# Fitting a Minibinder to the Surface of MoaB

A protein surface that mixes oily and charged groups poses a double problem: a partner must shield the former from water without stranding the latter. The site considered here, on the molybdenum cofactor biosynthesis protein MoaB from Desulfurella, presented such a mixture across helices, strands and loops.

Target sequence: MKFAVITLSDKGYSKERQDLTGPALIDFIQKNLNDMDLAYYTVIPDDKEMLKKELIELSDNNIDLIVTNGSTGIAPRDIAPDVTLELIEKRLFGFEEVMRLKSFEKTSTAIVSRACVGTRKNSLIINVPGSPKAAIENISVVLGAIEHTIKKLQGDQTPCASV

The starting design was a helical minibinder of 88 residues: GELRERRERGGRAFMEVYVQNVEWFRENREAFLRDPELLEALRALKRSSKVLLKNLPFASPEEKERMSRLLEEFRREAEEVVEEVERQ

Structure prediction before any mutation:
């Protein structure tokens, strides 16, 4: 399967701050999910049009898993859930609920997150928080469901063995 | 093709971000000795070093060798900082 990681960070984009979260997500996904190939990684600002372009291009090109980190709260420049909601065809409330519930067990402010999970075409899109620790914790909670969800989304397109 | 080019751009971006993170650590070593959050970031960076080479299929043998040496040196330097903090 192929995956992409998008970091949303104004200071990461301007190179005033390091992106530690993108690399941590790549490492975690490739170590903990079978046969995951990194198809794309980028750092963009908290910009609706840039994120929209990336999500459309990745899902139009059948990237199986798209993980965004950052821009998931209520700050004026937080936009990842808004863009994701505009683009997805099916919302996966269960992913969102369990991620927020498990984060809430660690901190009561987790309920401020507006992180969204949904599908567009053959792609699963997951928003996670911007810090390395929080991003890994969130993806870990749903890790066991990712492969099944992607297979379900794409269906069995293999013909019956008619040989 | 366009998919291969996108993958190469992503892999180069990953390499560039990683190298910047190593340089940032080297320039700010003393801060990592005193700040628990920076120490956790260093541990994460050390862990992710092992996957970087897998994501550089486009790189020449010379680039891979240089990056492998950088990563080995970084891992040693990072371990020294972690051990120093633990002795405190």
């Amino acid at each position: 399967m192929k995956f992409a990681v998008i970091t949303l960070s104004d200071k990461g984009y301007s190179k005033e701050r390091q992106d530690l979260t993108g690399p941590a997500l790549i490492d975690f996904i490739q170590k903990n999910l079978n046969d995951m190939d990194l198809a794309y990684y980028t750092v963009i600002p908290d910009d609706k049009e840039m994120l929209k372009k990336e999500l459309i291009e990745l899902s139009d090109n059948n990237i199986d898993l798209i993980v965004t980190n950052g821009s998931t709260g209520i700050a004026p420049r937080d936009i990842a859930p808004d863009v994701t909601l505009e683009l997805i065809e099916k919302r996966l409330f269960g992913f969102e609920e369990v991620m927020r519930l498990k984060s809430f067990e660690k901190t009561s402010t987790a309920i401020v997150s507006r992180a969204c999970v949904g599908t567009r075409k053959n792609s699963l899109i997951i928003n996670v928080p911007g810090s390395p620790k929080a991003a890994i914790e969130n993806i870990s909670v749903v890790l066991g469901a990712i492969e099944h969800t992607i297979k379900k989304l794409q269906g069995d397109q293999t013909p019956c063995a008619s040989v | 093709g366009e998919l291969r080019e996108r993958r190469e751009r992503g892999g180069r971006a990953f390499m560039e971000v990683y190298v910047q993170n190593v340089e940032w650590f080297r320039e700010n070593r003393e801060a990592f000795l005193r700040d628990p959050e920076l120490l956790e970031a260093l541990r994460a960076l050390k862990r992710s070093s092992k996957v970087l080479l897998k994501n550089l299929p486009f790189a020449s043998p010379e680039e891979k060798e240089r990056m492998s040496r950088l990563l080995e040196e970084f891992r040693r330097e990072a371990e020294e900082v972690v051990e120093e903090v633990e002795r405190q």

All structures, and all verdicts on whether binding rose, fell or held, came from computation rather than measurement. Each round changed a binder residue in the baseline, meaning the best design up to that point.

## Round 1: Tyrosine in place of Trp24

Trp24, in the binder's first helix, rested against Gln18 and Leu20 of the target. Putting tyrosine there hurt predicted binding. The new ring kept Gln18 but lost Leu20, probably because it offered less nonpolar surface than the indole. The baseline stayed unchanged.

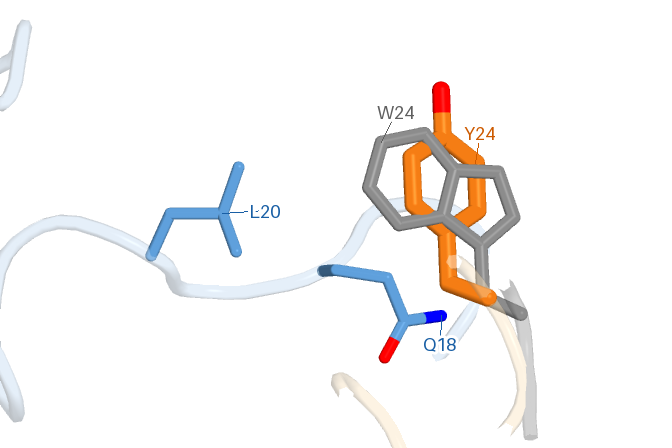
Tyrosine in place of Trp24 near Gln18 and Leu20, with the old side chain gray, the new one orange and target residues blue. Each close-up shows one of several predicted models, with close polar atoms joined by dashes; the text follows the consensus of the predictions, so the two can differ.

## Round 2: Tyrosine in place of Ala13

Ala13, also in the first helix, lay against the target's Tyr41. When tyrosine replaced it, predicted affinity fell sharply. No reliable bound arrangement emerged, which suggested that a space suited to a methyl group could not hold a ring. Alanine was retained.

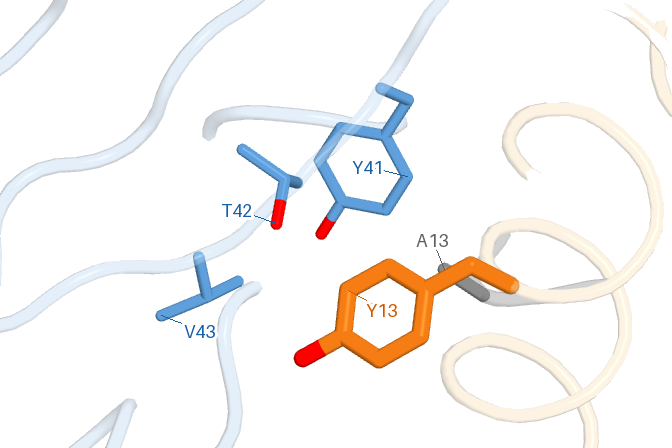
Tyrosine in place of Ala13, with target residues Tyr41, Thr42 and Val43.

## Round 3: Threonine in place of Phe14

The binder's Phe14 lay among Pro23, Ile26 and Tyr41 of the target. In the threonine variant, modelled binding was weaker than in the baseline. Threonine still touched Tyr41 and hydrogen-bonded to its backbone, but lost Pro23 and Ile26, and the binder shifted position. A polar bond apparently could not repay the loss of a well-fitted hydrophobic ring, and phenylalanine stayed.

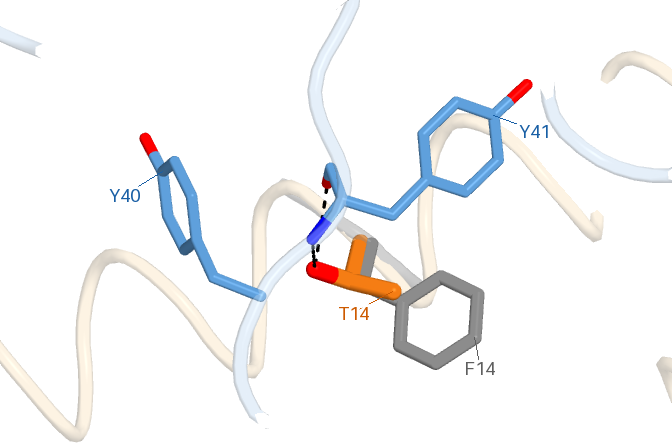
Threonine in place of Phe14 near the target's Tyr40 and Tyr41, with the old binder superimposed on the new pose.

## Round 4: Threonine in place of Asn21

Asn21 of the binder touched the target's Gln18 and Leu20 and hydrogen-bonded to the backbone of its Asp19. According to the calculations, threonine compromised binding. It formed a hydrogen bond with Gln18 but gave up Asp19 and Leu20. The longer amide was probably better placed to reach the target's main chain, and it was kept.

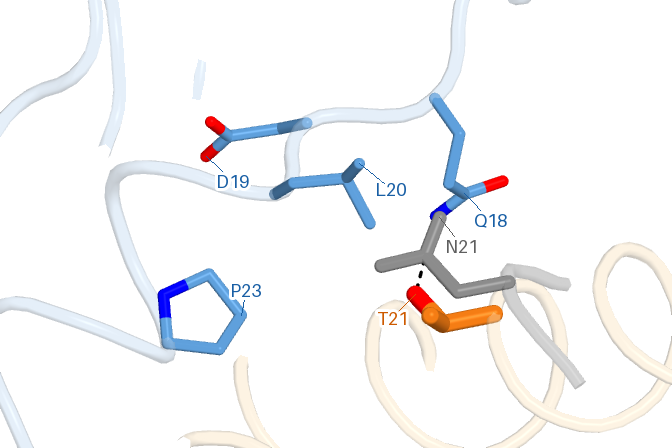
Threonine in place of Asn21, with target residues Gln18, Asp19, Leu20 and Pro23.

## Round 5: Glutamine in place of Arg7

The binder's Arg7 leaned on the target's Ala39, and their backbones shared a hydrogen bond. In the model, the glutamine variant looked neither better nor worse than the baseline. It preserved those contacts and added a hydrogen bond to the backbone of the target's Leu38. The tolerance made sense, since a main-chain bond needs no particular side chain. With no gain, arginine remained.

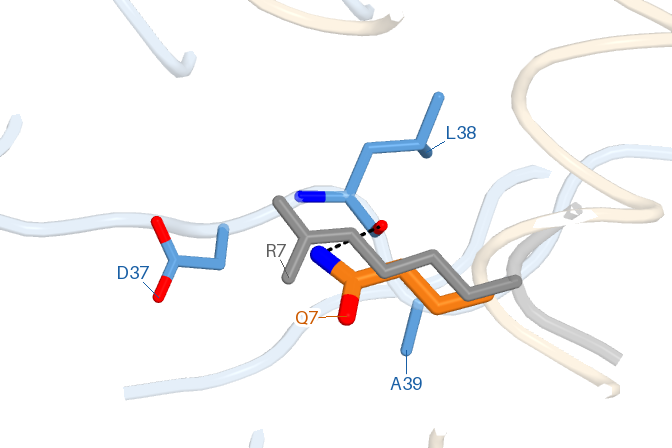
Glutamine in place of Arg7, with target residues Asp37, Leu38 and Ala39.

## Round 6: Tyrosine in place of Val17

Val17, in the first helix, fitted between the target's Asp19, Pro23 and Tyr41. The check on tyrosine returned a steep drop in predicted affinity. The binder could not be placed with confidence, perhaps because the ring overfilled the space around valine. The change was discarded.

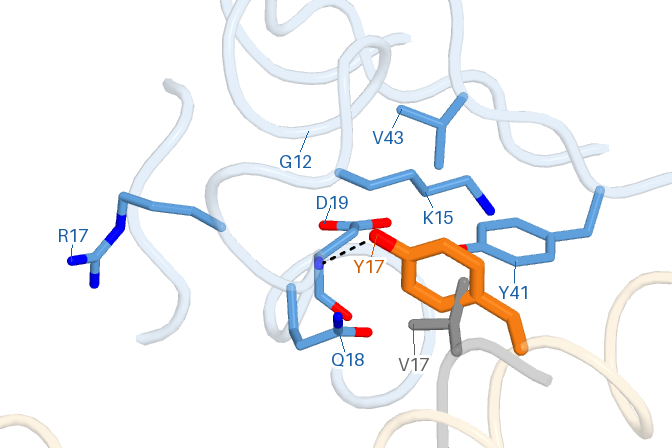
Tyrosine in place of Val17, with target residues including Lys15, Gln18, Asp19, Tyr41 and Val43.

## Round 7: Glycine in place of Ala41

Ala41, in the binder's second helix, only grazed the target's Leu20. Glycine there hurt predicted binding. It made glancing contact with Leu20 and Pro132, while the binder's Trp24 lost its hold on Leu20. Glycine's flexibility may have loosened the helix and the packing nearby. Alanine stayed.

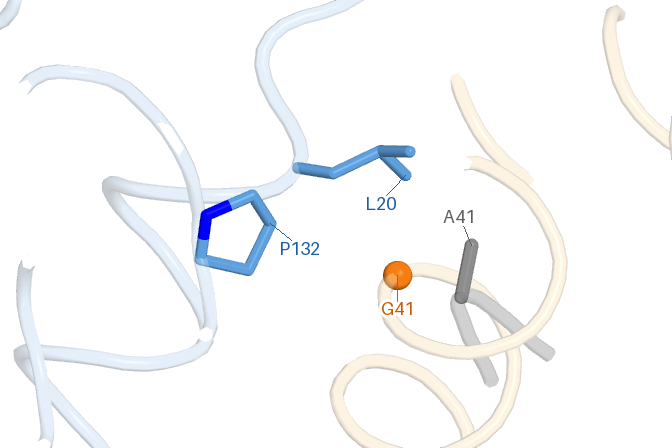
Glycine in place of Ala41, with target residues Leu20 and Pro132.

## Round 8: Lysine in place of Val51

Val51, farther along the second helix, sat against the target's Asp27. When lysine took its place, computed affinity fell. The new side chain formed no salt bridge with Asp27 and merely brushed the target's Gln30 and Lys31, while several first-helix contacts disappeared. Trading compact packing for a positive charge near Lys31 was the likely cost. Valine was kept.

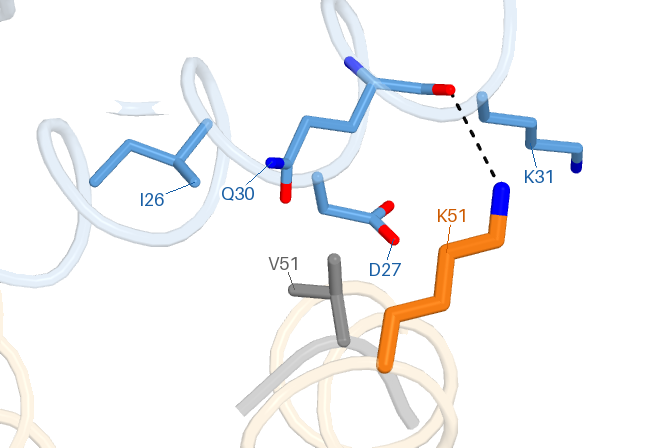
Lysine in place of Val51, with target residues Ile26, Asp27, Gln30 and Lys31.

## Round 9: Tryptophan in place of Phe14

This round returned to the binder's Phe14 and its seat on the target's Pro23, Ile26 and Tyr41. In the tryptophan variant, predicted binding was far weaker than in the baseline. No dependable complex was obtained. Together with the threonine result, this implied a space that needed filling but had little room beyond a phenyl ring. Phenylalanine again remained.

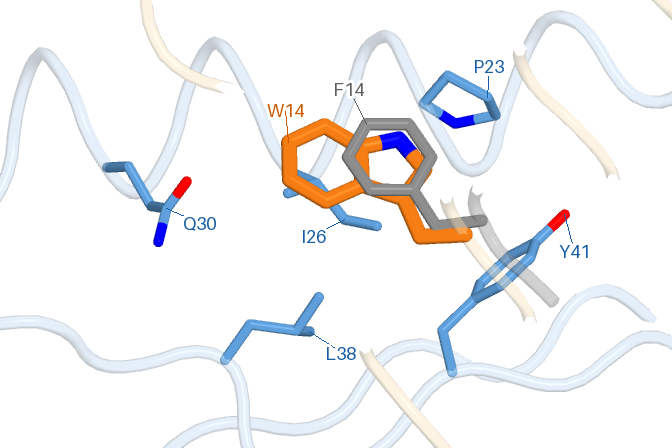
Tryptophan in place of Phe14, with target residues Pro23, Ile26, Gln30, Leu38 and Tyr41.

## Round 10: Leucine in place of Gly10

Gly10, in the first helix, made only faint contact with the target's Tyr40 and Tyr41. By the calculations, leucine severely compromised binding. The model found no convincing placement for the binder. Glycine's sparse contacts probably reflected a close approach of helix to strand, with no room for leucine. The baseline stood.

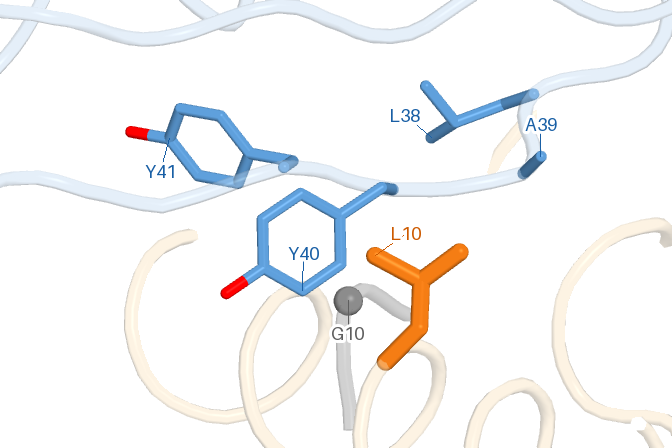
Leucine in place of Gly10, with target residues Leu38, Ala39, Tyr40 and Tyr41.

## Round 11: Tryptophan in place of Val17

Tryptophan was next tried at the binder's Val17, which touched the target's Asp19, Pro23 and Tyr41. The variant looked like a far worse binder in the prediction. As with tyrosine, its position on the target was unresolved, consistent with a space too tight for large aromatics. Valine stayed.

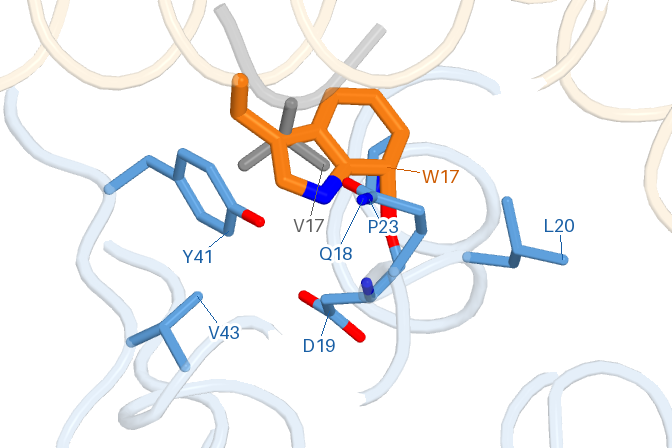
Tryptophan in place of Val17, with target residues including Asp19, Pro23, Tyr41 and Val43.

## Round 12: Asparagine in place of Gly10

Asparagine was placed at the binder's Gly10, which skimmed the target's Tyr40 and Tyr41. The computed verdict was a large loss of affinity. Again no trustworthy complex emerged. Since polar and nonpolar replacements fared alike, bulk was the likelier obstacle, and glycine was retained.

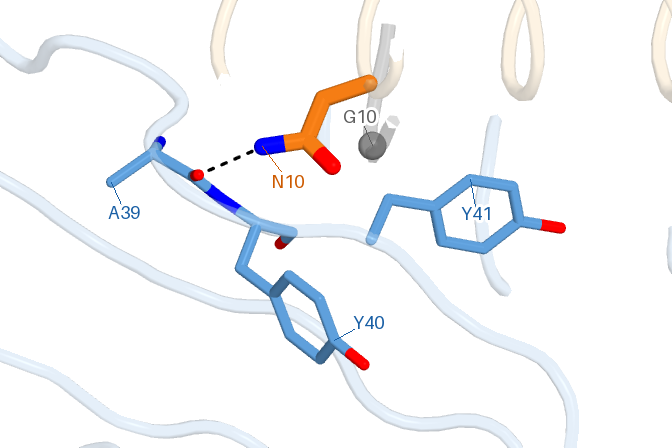
Asparagine in place of Gly10, with target residues Ala39, Tyr40 and Tyr41.

## Round 13: Leucine in place of Arg6

Arg6, near the start of the first helix, lay against the target's Tyr40. Leucine there greatly helped predicted binding. It kept Tyr40 and also nestled against the target's Glu57, Leu58 and Asn61. The binder's Arg9 gained contact with Tyr40 and a salt bridge to Glu57, though some interactions lapsed, including the backbone bond from the binder's Arg7 to Ala39. A branched hydrocarbon probably filled this partly oily recess between strand and helix better than a flexible, charged chain. The variant became the baseline.

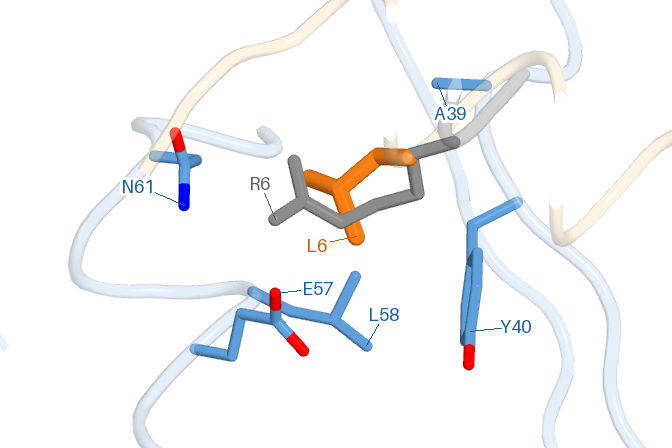
Leucine in place of Arg6, with target residues Ala39, Tyr40, Glu57, Leu58 and Asn61.

## Round 14: Lysine in place of Ala44

In the new baseline, Ala44 of the second helix touched the target's Ala24. With lysine substituted, predicted affinity plunged. Lysine touched the target's Pro132 instead, and although some first-helix contacts returned, the binder's Ala41 and Leu45 parted from the target's Leu20 and Pro23, respectively. The long side chain may have pried the second helix away. Alanine was kept.

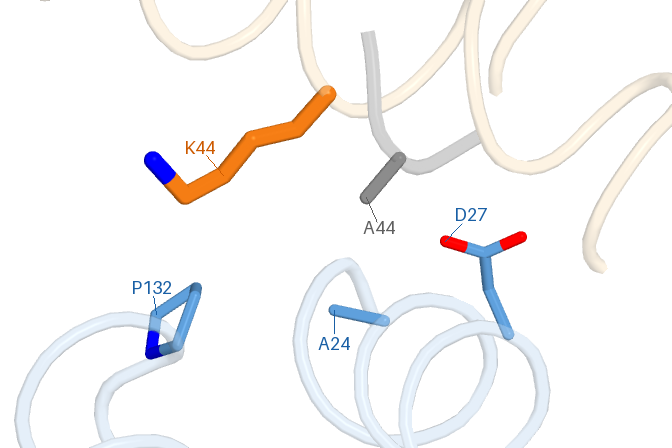
Lysine in place of Ala44, with target residues Ala24, Asp27 and Pro132.

## Round 15: Isoleucine in place of Arg47

The binder's Arg47 lay against the target's Asp27 and formed a salt bridge with it, despite the like charge of the target's Lys31 nearby. In the isoleucine variant, modelled binding was much weaker than in the baseline. Isoleucine touched both residues but could not pair with the carboxylate, and the binder's Arg7 also lost a salt bridge to the target's Asp37. The attraction to Asp27 apparently outweighed any repulsion from Lys31, and arginine stayed.

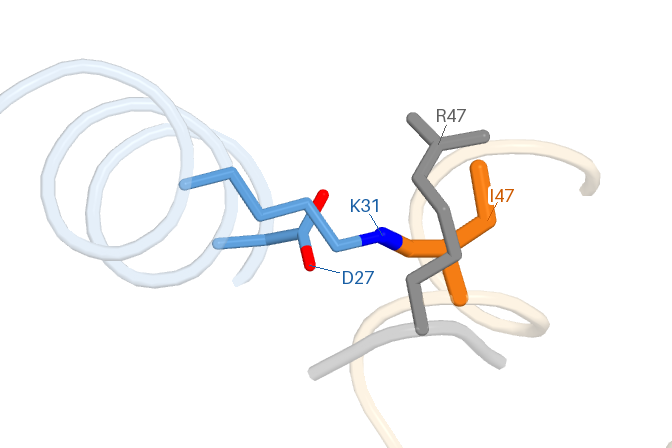
Isoleucine in place of Arg47, with target residues Asp27 and Lys31.

## Round 16: Alanine in place of Ser48

Ser48, in the second helix, rested on the target's Pro23. According to the calculations, alanine boosted binding. It touched the same proline, and the only new contact was a distant hydrogen bond from the binder's Glu2 to the target's Asn61, so the contacts explained little. Alanine may have steadied the helix and avoided burying a hydroxyl against a nonpolar ring. The change was adopted.

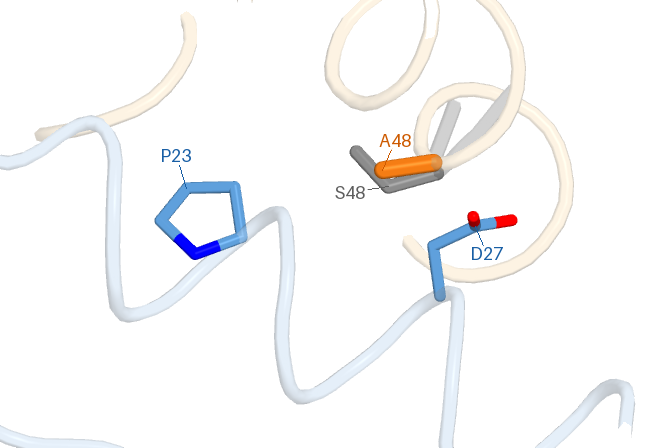
Alanine in place of Ser48, with target residues Pro23 and Asp27.

## What the target favored

The best design carried leucine in place of Arg6 and alanine in place of Ser48. It had a confidently modelled interface and was predicted to bind far better than the starting design.

Final sequence: GELRELRERGGRAFMEVYVQNVEWFRENREAFLRDPELLEALRALKRASKVLLKNLPFASPEEKERMSRLLEEFRREAEEVVEEVERQ

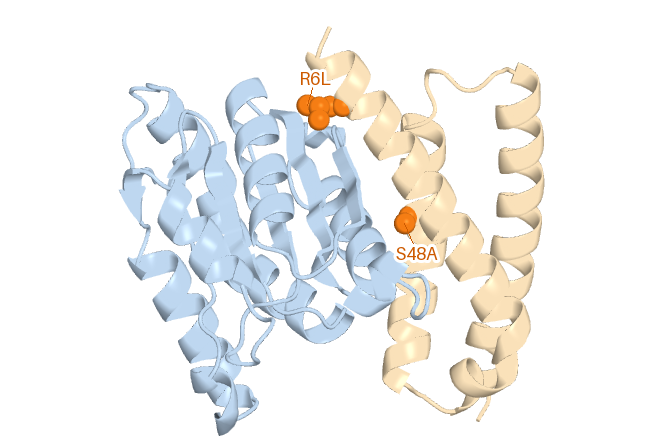
The final complex, with the target pale blue, the binder pale orange and the side chains that differ from the start as orange spheres.

Along the binder's first helix, the predictions favored hydrophobic groups cut to size: Leu6 between the target's Tyr40 and Leu58, and Phe14 against its Pro23, Ile26, Leu38 and Tyr41. The binder's Gly10, Ala13 and Val17, beside the target's Tyr41, did best left small. Its Asn21 and Trp24 suited the target's stretch from Gln18 to Leu20, while its position 7 accepted either arginine or glutamine.

Along the second helix, the predictions favored alanine at 41, 44 and 48, compact valine at 51, and a positive Arg47 opposite the target's Asp27. They argued against added bulk at binder positions 10, 13, 14 and 17, threonine at 14 or 21, a smaller ring at 24, glycine at 41, lysine at 44 or 51, and trading the salt bridge at 47 for hydrophobic contact.